# Side-chain changes in a minibinder for a PD-(D/E)XK endonuclease-like protein

The surface covered by the binder lay on a PD-(D/E)XK endonuclease-like domain-containing protein from Bacillaceae. It consisted mainly of a helical face, hydrophobic in the middle and polar towards the ends, and a neighbouring loop bearing aromatic and basic side chains.

Target sequence: MNNLEQLERSFYEKTGETGGTLYVIEQEKSGEAQLTLHCSNEAVVFSIKPNRGFPYLRTKNTPDGIVFVKREEQRWELHIFECKKTVKVKSWEKAKQQFAGGMLHAYMLRGLLDLPPFSKICVYMAYRDEHLSKNSPDPALFRQPVGKPVKKPPYADWDDPSLGILGHEVPHQCIPLNDSGQGEYTL

Starting binder sequence: RDFDDDDDDFDDIDFANATRSEMAKVIRKMFKKFHKKFGGQNSPLAKNFLSALAEEFGLEDLVI

The two are predicted to dock like this:
């Protein structure tokens, strides 16, 4: 990865060339969430605070972790992580905006680091509780006015294997966290 | 110096549900802001940022 040293050291953490452990940490008023990432390959995690990204792309919509994984010399993957204590309609809508903001930052970081286009992009929602599953939805949320184009509920894509983000179909996975806000995932 | 209008332009945009046409407008706005702040095309690092972004959206003709 060329030019990585030009970023502030607090902006990123990286593994060795054969892999290692990275962390995605969300600090909230009600507690902390930590997702431990076990990487079998060289990887780097970027932590972009809200309104502290690139000057020409300042936004409140940044994810908890942007991860690049090197699978082969010219094959890199993008993995974007968001952690939430409780996922409801509003926080799911915000998470999707945070995924989008993460993808925009990742594309520019790819250019800075002189990396090829990502071979894979995946977004992850790590959570302690969720109130969106089809087993619990309020049936009234599916009733739409007749005579207008039907607009899907904001959470209809929670159970989908991919999301529409920035005009692309992006694979999506959910990662349950334990009662202490801890979880693990292998990259 | 309070010329921070650029920050407000992106907080109200629904990126997750934006159409390709809406995203093209956003990308063009980002290029204009970049050229204002950095003097345009003479910074190789800045060109790398924007060309990678434009490539992902098929907008390579915006990068000079």
């Amino acid at each position: 990865m060329n030019n990585l040293e030009q970023l502030e050291r607090s902006f990123y953490e990286k593994t060795g060339e054969t892999g290692g452990t990275l962390y995605v940490i969300e600090q909230e008023k009600s507690g902390e969430a930590q997702l431990t990432l076990h990487c079998s390959n060289e990887a780097v995690v970027f932590s972009i605070k809200p309104n502290r990204g690139f000057p020409y792309l300042r936004t409140k919509n940044t994810p908890d972790g942007i991860v690049f994984v090197k699978r082969e010399e010219q094959r890199w993957e993008l993995h974007i992580f968001e952690c939430k204590k409780t996922v409801k309609v509003k926080s799911w809508e915000k998470a999707k905006q945070q995924f989008a903001g993460g993808m925009l930052h990742a594309y520019m970081l790819r250019g800075l680091l002189d990396l090829p286009p990502f071979s894979k992009i995946c977004v992850y929602m790590a959570y302690r509780d969720e109130h969106l599953s089809k087993n619990s939805p309020d049936p009234a949320l599916f009733r739409q006015p007749v005579g207008k184009p039907v607009k899907k509920p904001p959470y209809a894509d929670w159970d989908d294997p991919s999301l529409g983000i920035l005009g692309h179909e992006v694979p999506h996975q959910c990662i349950p966290l334990n009662d202490s806000g801890q979880g693990e995932y292998t990259l | 110096r309070d010329f921070d209008d650029d920050d407000d332009d992106f907080d109200d945009i629904d990126f997750a549900n934006a159409t390709r046409s809406e995203m093209a407008k956003v990308i063009r706005k980002m290029f204009k802001k970049f050229h204002k702040k950095f003097g345009g095309q003479n910074s190789p690092l800045a060109k790398n940022f924007l060309s990678a972004l434009a490539e992902e959206f098929g907008l390579e003709d915006l990068v000079i």

The 64-residue minibinder met this surface with an acidic N-terminal loop and two helices. Its loop reached target residues L57, T59, K60, K96, Q97 and L104, while its helices lay against target residues F54, Y56, L57, L104, Y107, M108, R110, L112 and L166. Each trial introduced mutations into the best design so far, called the working design, and was judged against it. All structures and outcomes reported here were predicted by a structural model and, though plausible, have not been tested by experiment.

## Trial 1: L45P

The mutation L45P, in binder helix 2, was predicted to diminish binding greatly. The leucine had only grazed target residues N3, Q6 and L112, and with proline the binder could not be placed reliably on the target. Such light contacts hardly explained the loss. Proline lacks an amide hydrogen and restricts the backbone, so it may have disturbed the helix in a way this design could not absorb. The mutation was discarded.

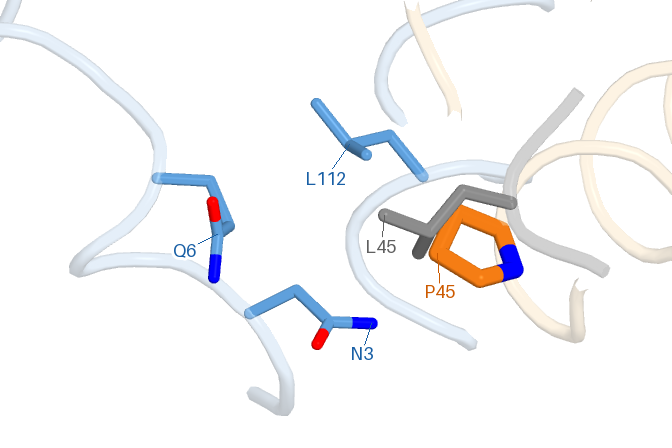
The L45P site with target residues N3, Q6 and L112, showing the old side chain in gray, the new one in orange and the target's residues in blue. In every panel, a dashed line is a polar contact in that particular model; the discussion ignores those that don't recur across predictions.

## Trial 2: A46H

With A46H, also in helix 2, the design was predicted to bind about as well as before. The alanine had made no persistent contact with the target, whereas the histidine rested against target Y56 and formed a hydrogen bond to it. The added interaction brought no evident net advantage, and the starting sequence remained the working design.

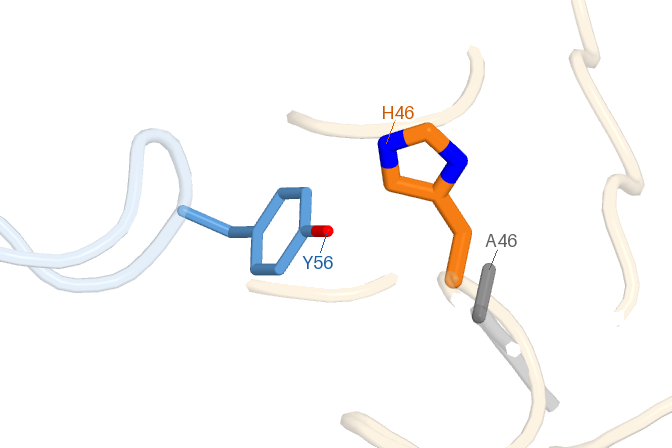
The A46H mutation beside target Y56.

## Trial 3: L50Y

The helix 2 variant L50Y was predicted to bind far worse. The leucine had no stable contact with the target, and the tyrosine variant gave no dependable bound arrangement in which to examine new ones. One possibility was that the leucine served the binder's own packing, in a space unsuited to a larger, rigid ring. Leucine was retained.

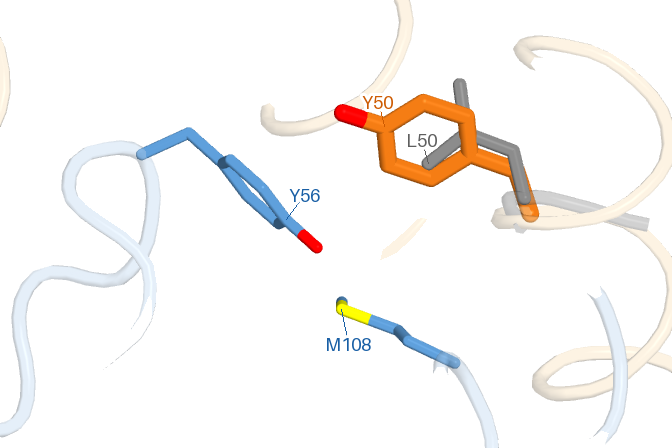
The L50Y mutation with target residues Y56 and M108.

## Trial 4: L50W

Tryptophan at the same position, L50W, was predicted to diminish binding sharply. Once more, replacing a leucine that had no lasting target contact left the binder's placement uncertain. Two large aromatic residues had now fared alike, which suggested a problem of size or shape more than of the tyrosine hydroxyl. The working design was unchanged.

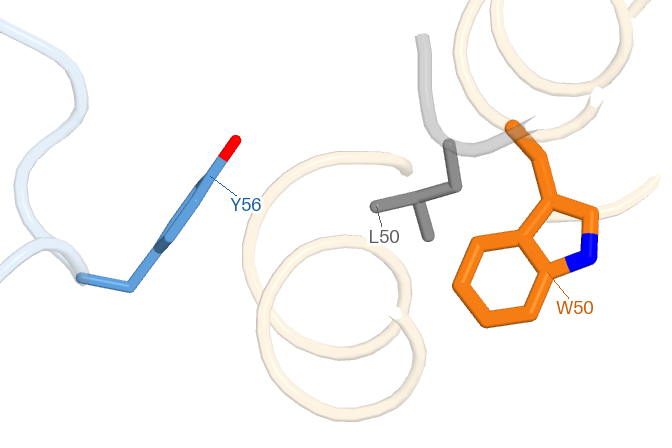
The L50W mutation near target Y56.

## Trial 5: A52Y

A design carrying A52Y in helix 2 was predicted to bind much worse. The alanine had formed a hydrogen bond to target R110 through its backbone, while no trustworthy complex emerged with tyrosine. Because the backbone already lay close to the target here, there may have been too little room for a bulky side chain. The mutation was not kept.

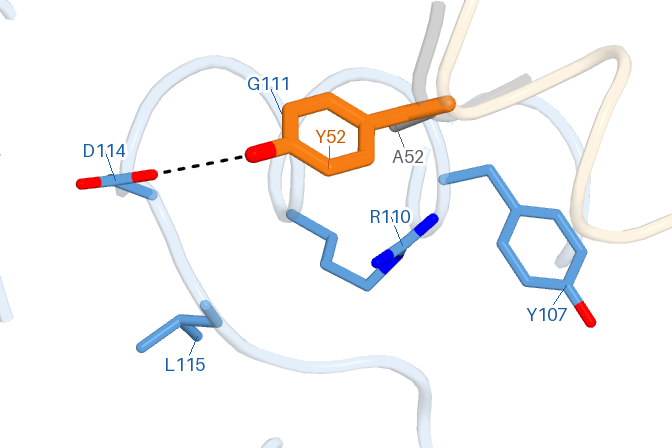
The A52Y mutation among target residues Y107, R110, G111, D114 and L115.

## Trial 6: E56F

E56F, further along helix 2, was predicted to diminish binding severely. The glutamate had lain against target Y107 and formed a salt bridge with target R110, and the phenylalanine variant had no well-defined position on the target. A phenyl ring could in principle pack against tyrosine but could not supply a negative charge, so the missing ion pair was a plausible cause. Glutamate stayed in place.

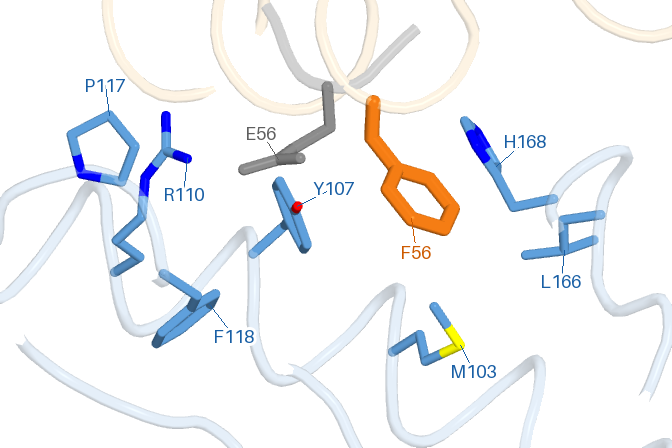
The E56F mutation with target residues including Y107, R110, L166 and H168.

## Trial 7: D6L and F49A

Together, D6L in the binder's loop and F49A in helix 2 were predicted to boost binding. Position 6 made no consistent target contact as either aspartate or leucine. The phenylalanine at 49 had touched target residues F54, Y56, M108 and L112, of which the alanine kept only M108. Binder L50 also came against target M108, while target R110 lost its hydrogen bond to the backbone of binder A52 and its salt bridge with binder E55.

Removing the large ring may have let helix 2 settle differently, and removing a charge may have altered the acidic loop. Neither mutation was tested alone, so the gain could not be assigned to one of them. Both entered the working design.

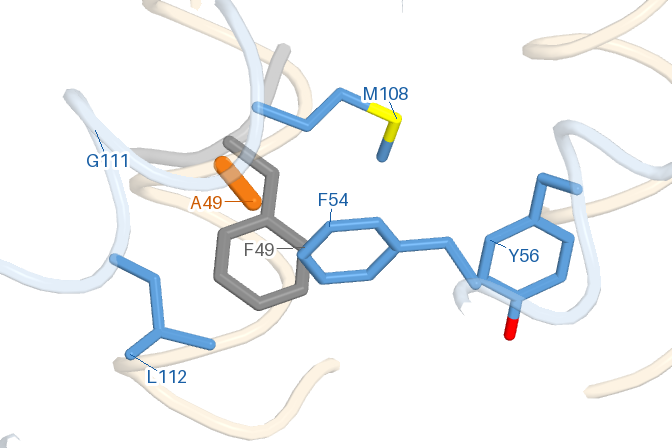
The F49A mutation with target residues F54, Y56, M108, G111 and L112.

## Trial 8: A16V

After the loop mutation A16V, the design was predicted to bind better. The alanine had touched target K96 and formed a backbone hydrogen bond to target Q97. The valine packed against both, and its backbone bonded instead to that of target L166. Valine's branched side chain adds nonpolar surface and favours an extended backbone, which may have suited this pairing.

In binder helix 1, M30, K33 and K37 gained contact with target M108, Y56 and P55, respectively. Binder F15 lost touch with target L166, as did binder L50 with target M108. A16V was carried forward.

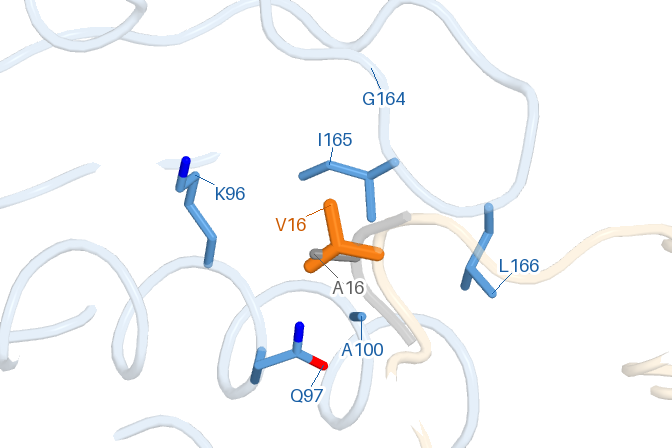
The A16V mutation with target residues K96, Q97, A100, G164, I165 and L166.

## Trial 9: L45P

Applied to the updated working design, L45P was predicted to diminish binding. The leucine now sat against target N3 and Q6, whereas the proline only brushed target N3 and L112. Binder L6 gained a contact with target N51, but binder K37 parted from target P55. The penalty was smaller than in trial 1 and may have reflected the poorer packing of proline in this setting. The mutation was set aside.

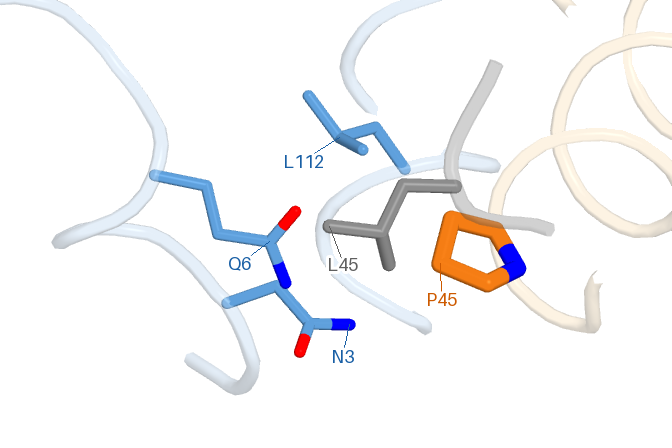
The L45P mutation alongside target residues N3, Q6 and L112.

## Trial 10: K33R

K33R, in helix 1, was predicted to boost binding. The lysine had simply rested on target Y56. The arginine preserved that contact, formed a hydrogen bond to the backbone of the same residue and packed against target R58. This brought like charges close together, but guanidinium groups can stack and offer several hydrogen-bond donors, which may have outweighed the repulsion.

The binder's acidic loop also shifted. Its D8 took over a hydrogen bond to the backbone of target K60 from its D11, which also ceased to pack there, and binder D9 paired backbone to backbone with target R58. K33R joined the working design.

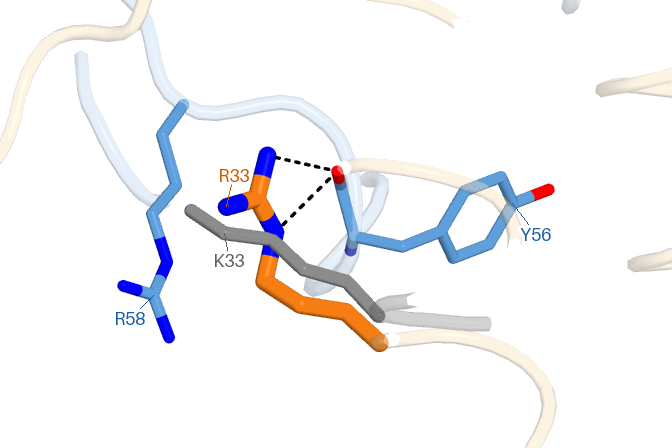
The K33R mutation with target residues Y56 and R58.

## Trial 11: E56I

With E56I in helix 2, the design was predicted to bind far worse. The isoleucine kept the glutamate's contact with target Y107, added packing against target L104 and L166, and formed a backbone hydrogen bond to target H168, but the salt bridge to target R110 was gone. Elsewhere, binder L6, N48 and A49 gained contacts, while binder D8 and D9 lost their hold on target residues 58 to 60. The extra nonpolar contact apparently could not replace the polar interactions given up, and the mutation was rejected.

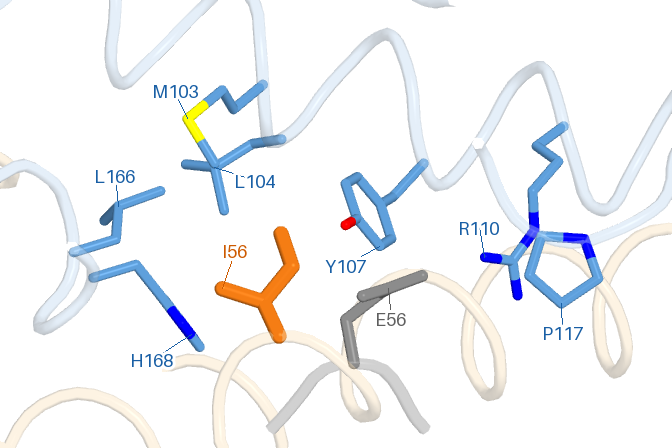
The E56I mutation with target residues including L104, Y107, R110, L166 and H168.

## Trial 12: E56W

The mutation E56W was predicted to diminish binding greatly. The tryptophan spread over target M103, Y107, L166 and H168 and formed a hydrogen bond to that tyrosine, but it lacked the glutamate's salt bridge. Binder D8 and D9 again released the target loop, although binder D11 engaged target T59 and K60. Three differently shaped, uncharged replacements had all carried a large penalty, pointing to the charge pairing with target R110 as the likely common factor. The working design kept its glutamate.

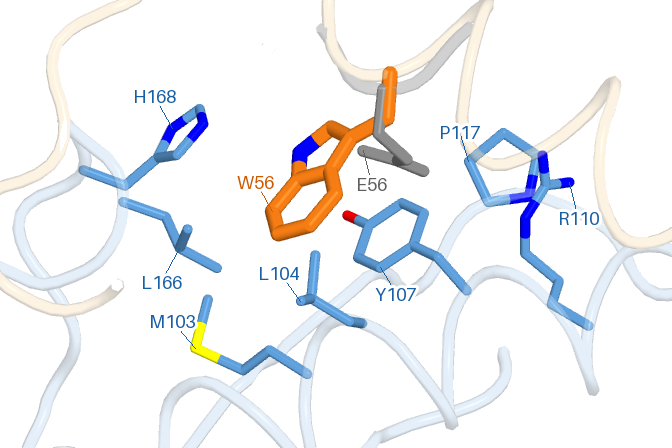
The E56W mutation with target residues including M103, Y107, R110, L166 and H168.

## Trial 13: A46H

Introduced into the current working design, A46H was predicted to boost binding. By this stage the alanine touched target Y56 and bonded to it through its backbone. The histidine packed against both F54 and Y56 of the target and formed a hydrogen bond to the latter. Binder F38 gained contact with target P55, while binder A49 lost contact with target F54.

An aromatic ring capable of hydrogen bonding suited this pair of target residues, yet the same mutation had been neutral in trial 2. The histidine may have used space freed by F49A, although the other intervening mutations could also have contributed. This time A46H was adopted.

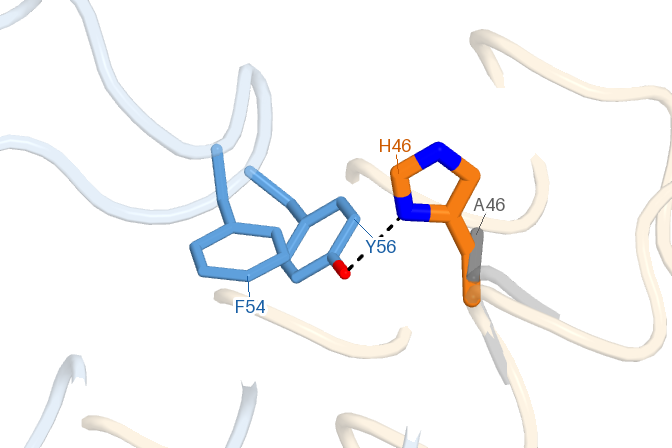
The A46H mutation with target residues F54 and Y56.

## Trial 14: L45P

On this background, L45P was predicted to leave binding essentially unchanged. The proline maintained the leucine's contacts with target N3 and Q6 and also reached target L112, as did binder H46 and A49. The cost of proline thus seemed to depend on its surroundings, fading once it could pack well and the rest of the interface perhaps held helix 2 more securely. As it offered no gain, it was not carried forward.

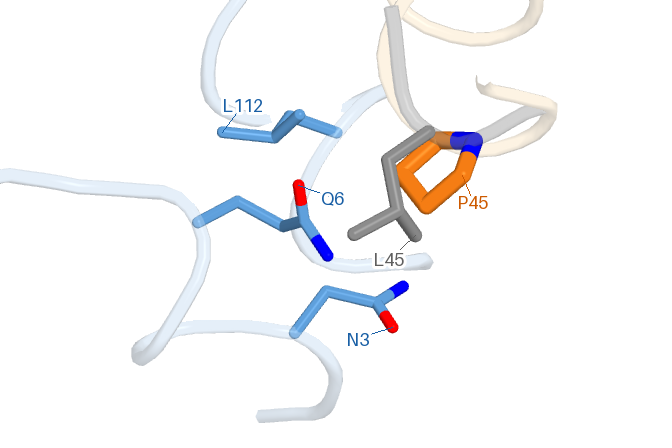
The L45P mutation shown with target residues N3, Q6 and L112.

## Trial 15: F15S

The loop variant F15S was predicted to bind much worse. The phenylalanine had covered Q97, A100, G101 and L104 on the target helix, together with target L166, whereas the serine made only glancing contact with target A100 and L166. Binder D7 also lost its packing against target R58, and binder M23 against target L104. The target's small alanine and glycine probably left a shallow hydrophobic hollow that a ring could fill and a short polar side chain could not. Phenylalanine was retained.

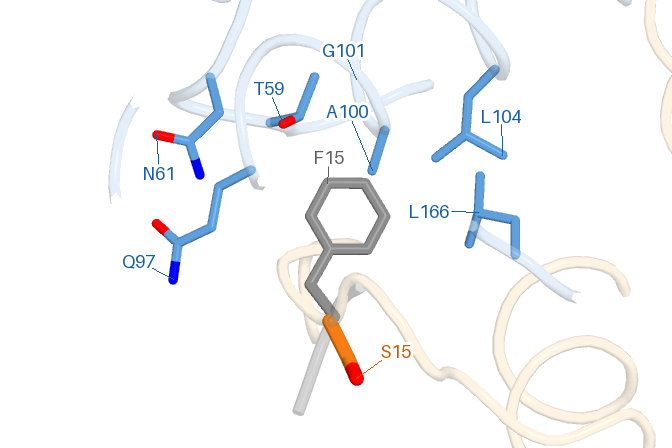
The F15S mutation with target residues including Q97, A100, G101, L104 and L166.

## The resulting design

The best design overall was that of trial 13, carrying D6L, A16V, K33R, A46H and F49A. It was predicted to bind far better than the starting design, and its interface was modelled with confidence.

Final binder sequence: RDFDDLDDDFDDIDFVNATRSEMAKVIRKMFKRFHKKFGGQNSPLHKNALSALAEEFGLEDLVI

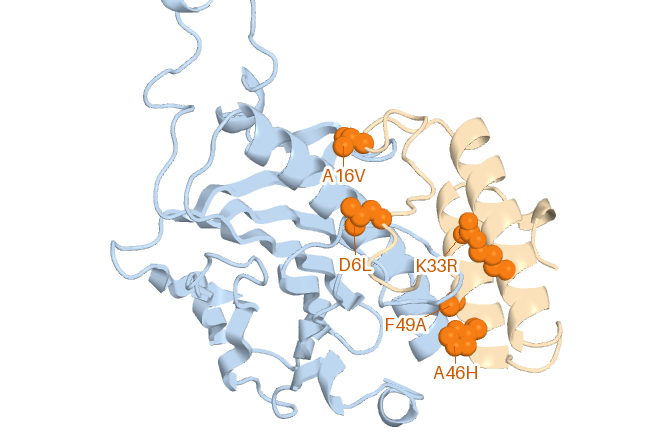
The whole final complex, with the target in pale blue, the binder in pale orange and the side chains that differ from the start as orange spheres.

## What the target favoured in a binder

On the target's helical face, the predictions favoured hydrophobic cover. The binder's loop supplied a large ring at position 15 and a compact, branched valine at 16, whose backbone paired with target L166. Binder F10, M23, M30, L53 and F57 completed the packing around target L104, Y107 and M108, although these positions were never varied.

Around target Y56, the predictions favoured side chains that could both pack and form hydrogen bonds, namely arginine at binder position 33 and histidine at 46, the latter only after other mutations were in place. A small residue at binder position 49 was compatible with this arrangement, though its benefit was seen only together with D6L. Acidic binder residues met the target's basic ones, with D7 pairing with target R58, D11 with target K60 and E56 with target R110.

The predictions disfavoured replacing the glutamate at binder position 56 with a hydrophobic residue, even one that made more contacts. They also disfavoured large aromatic residues at 50, tyrosine at 52 and serine at 15, while proline at 45 was at best neutral.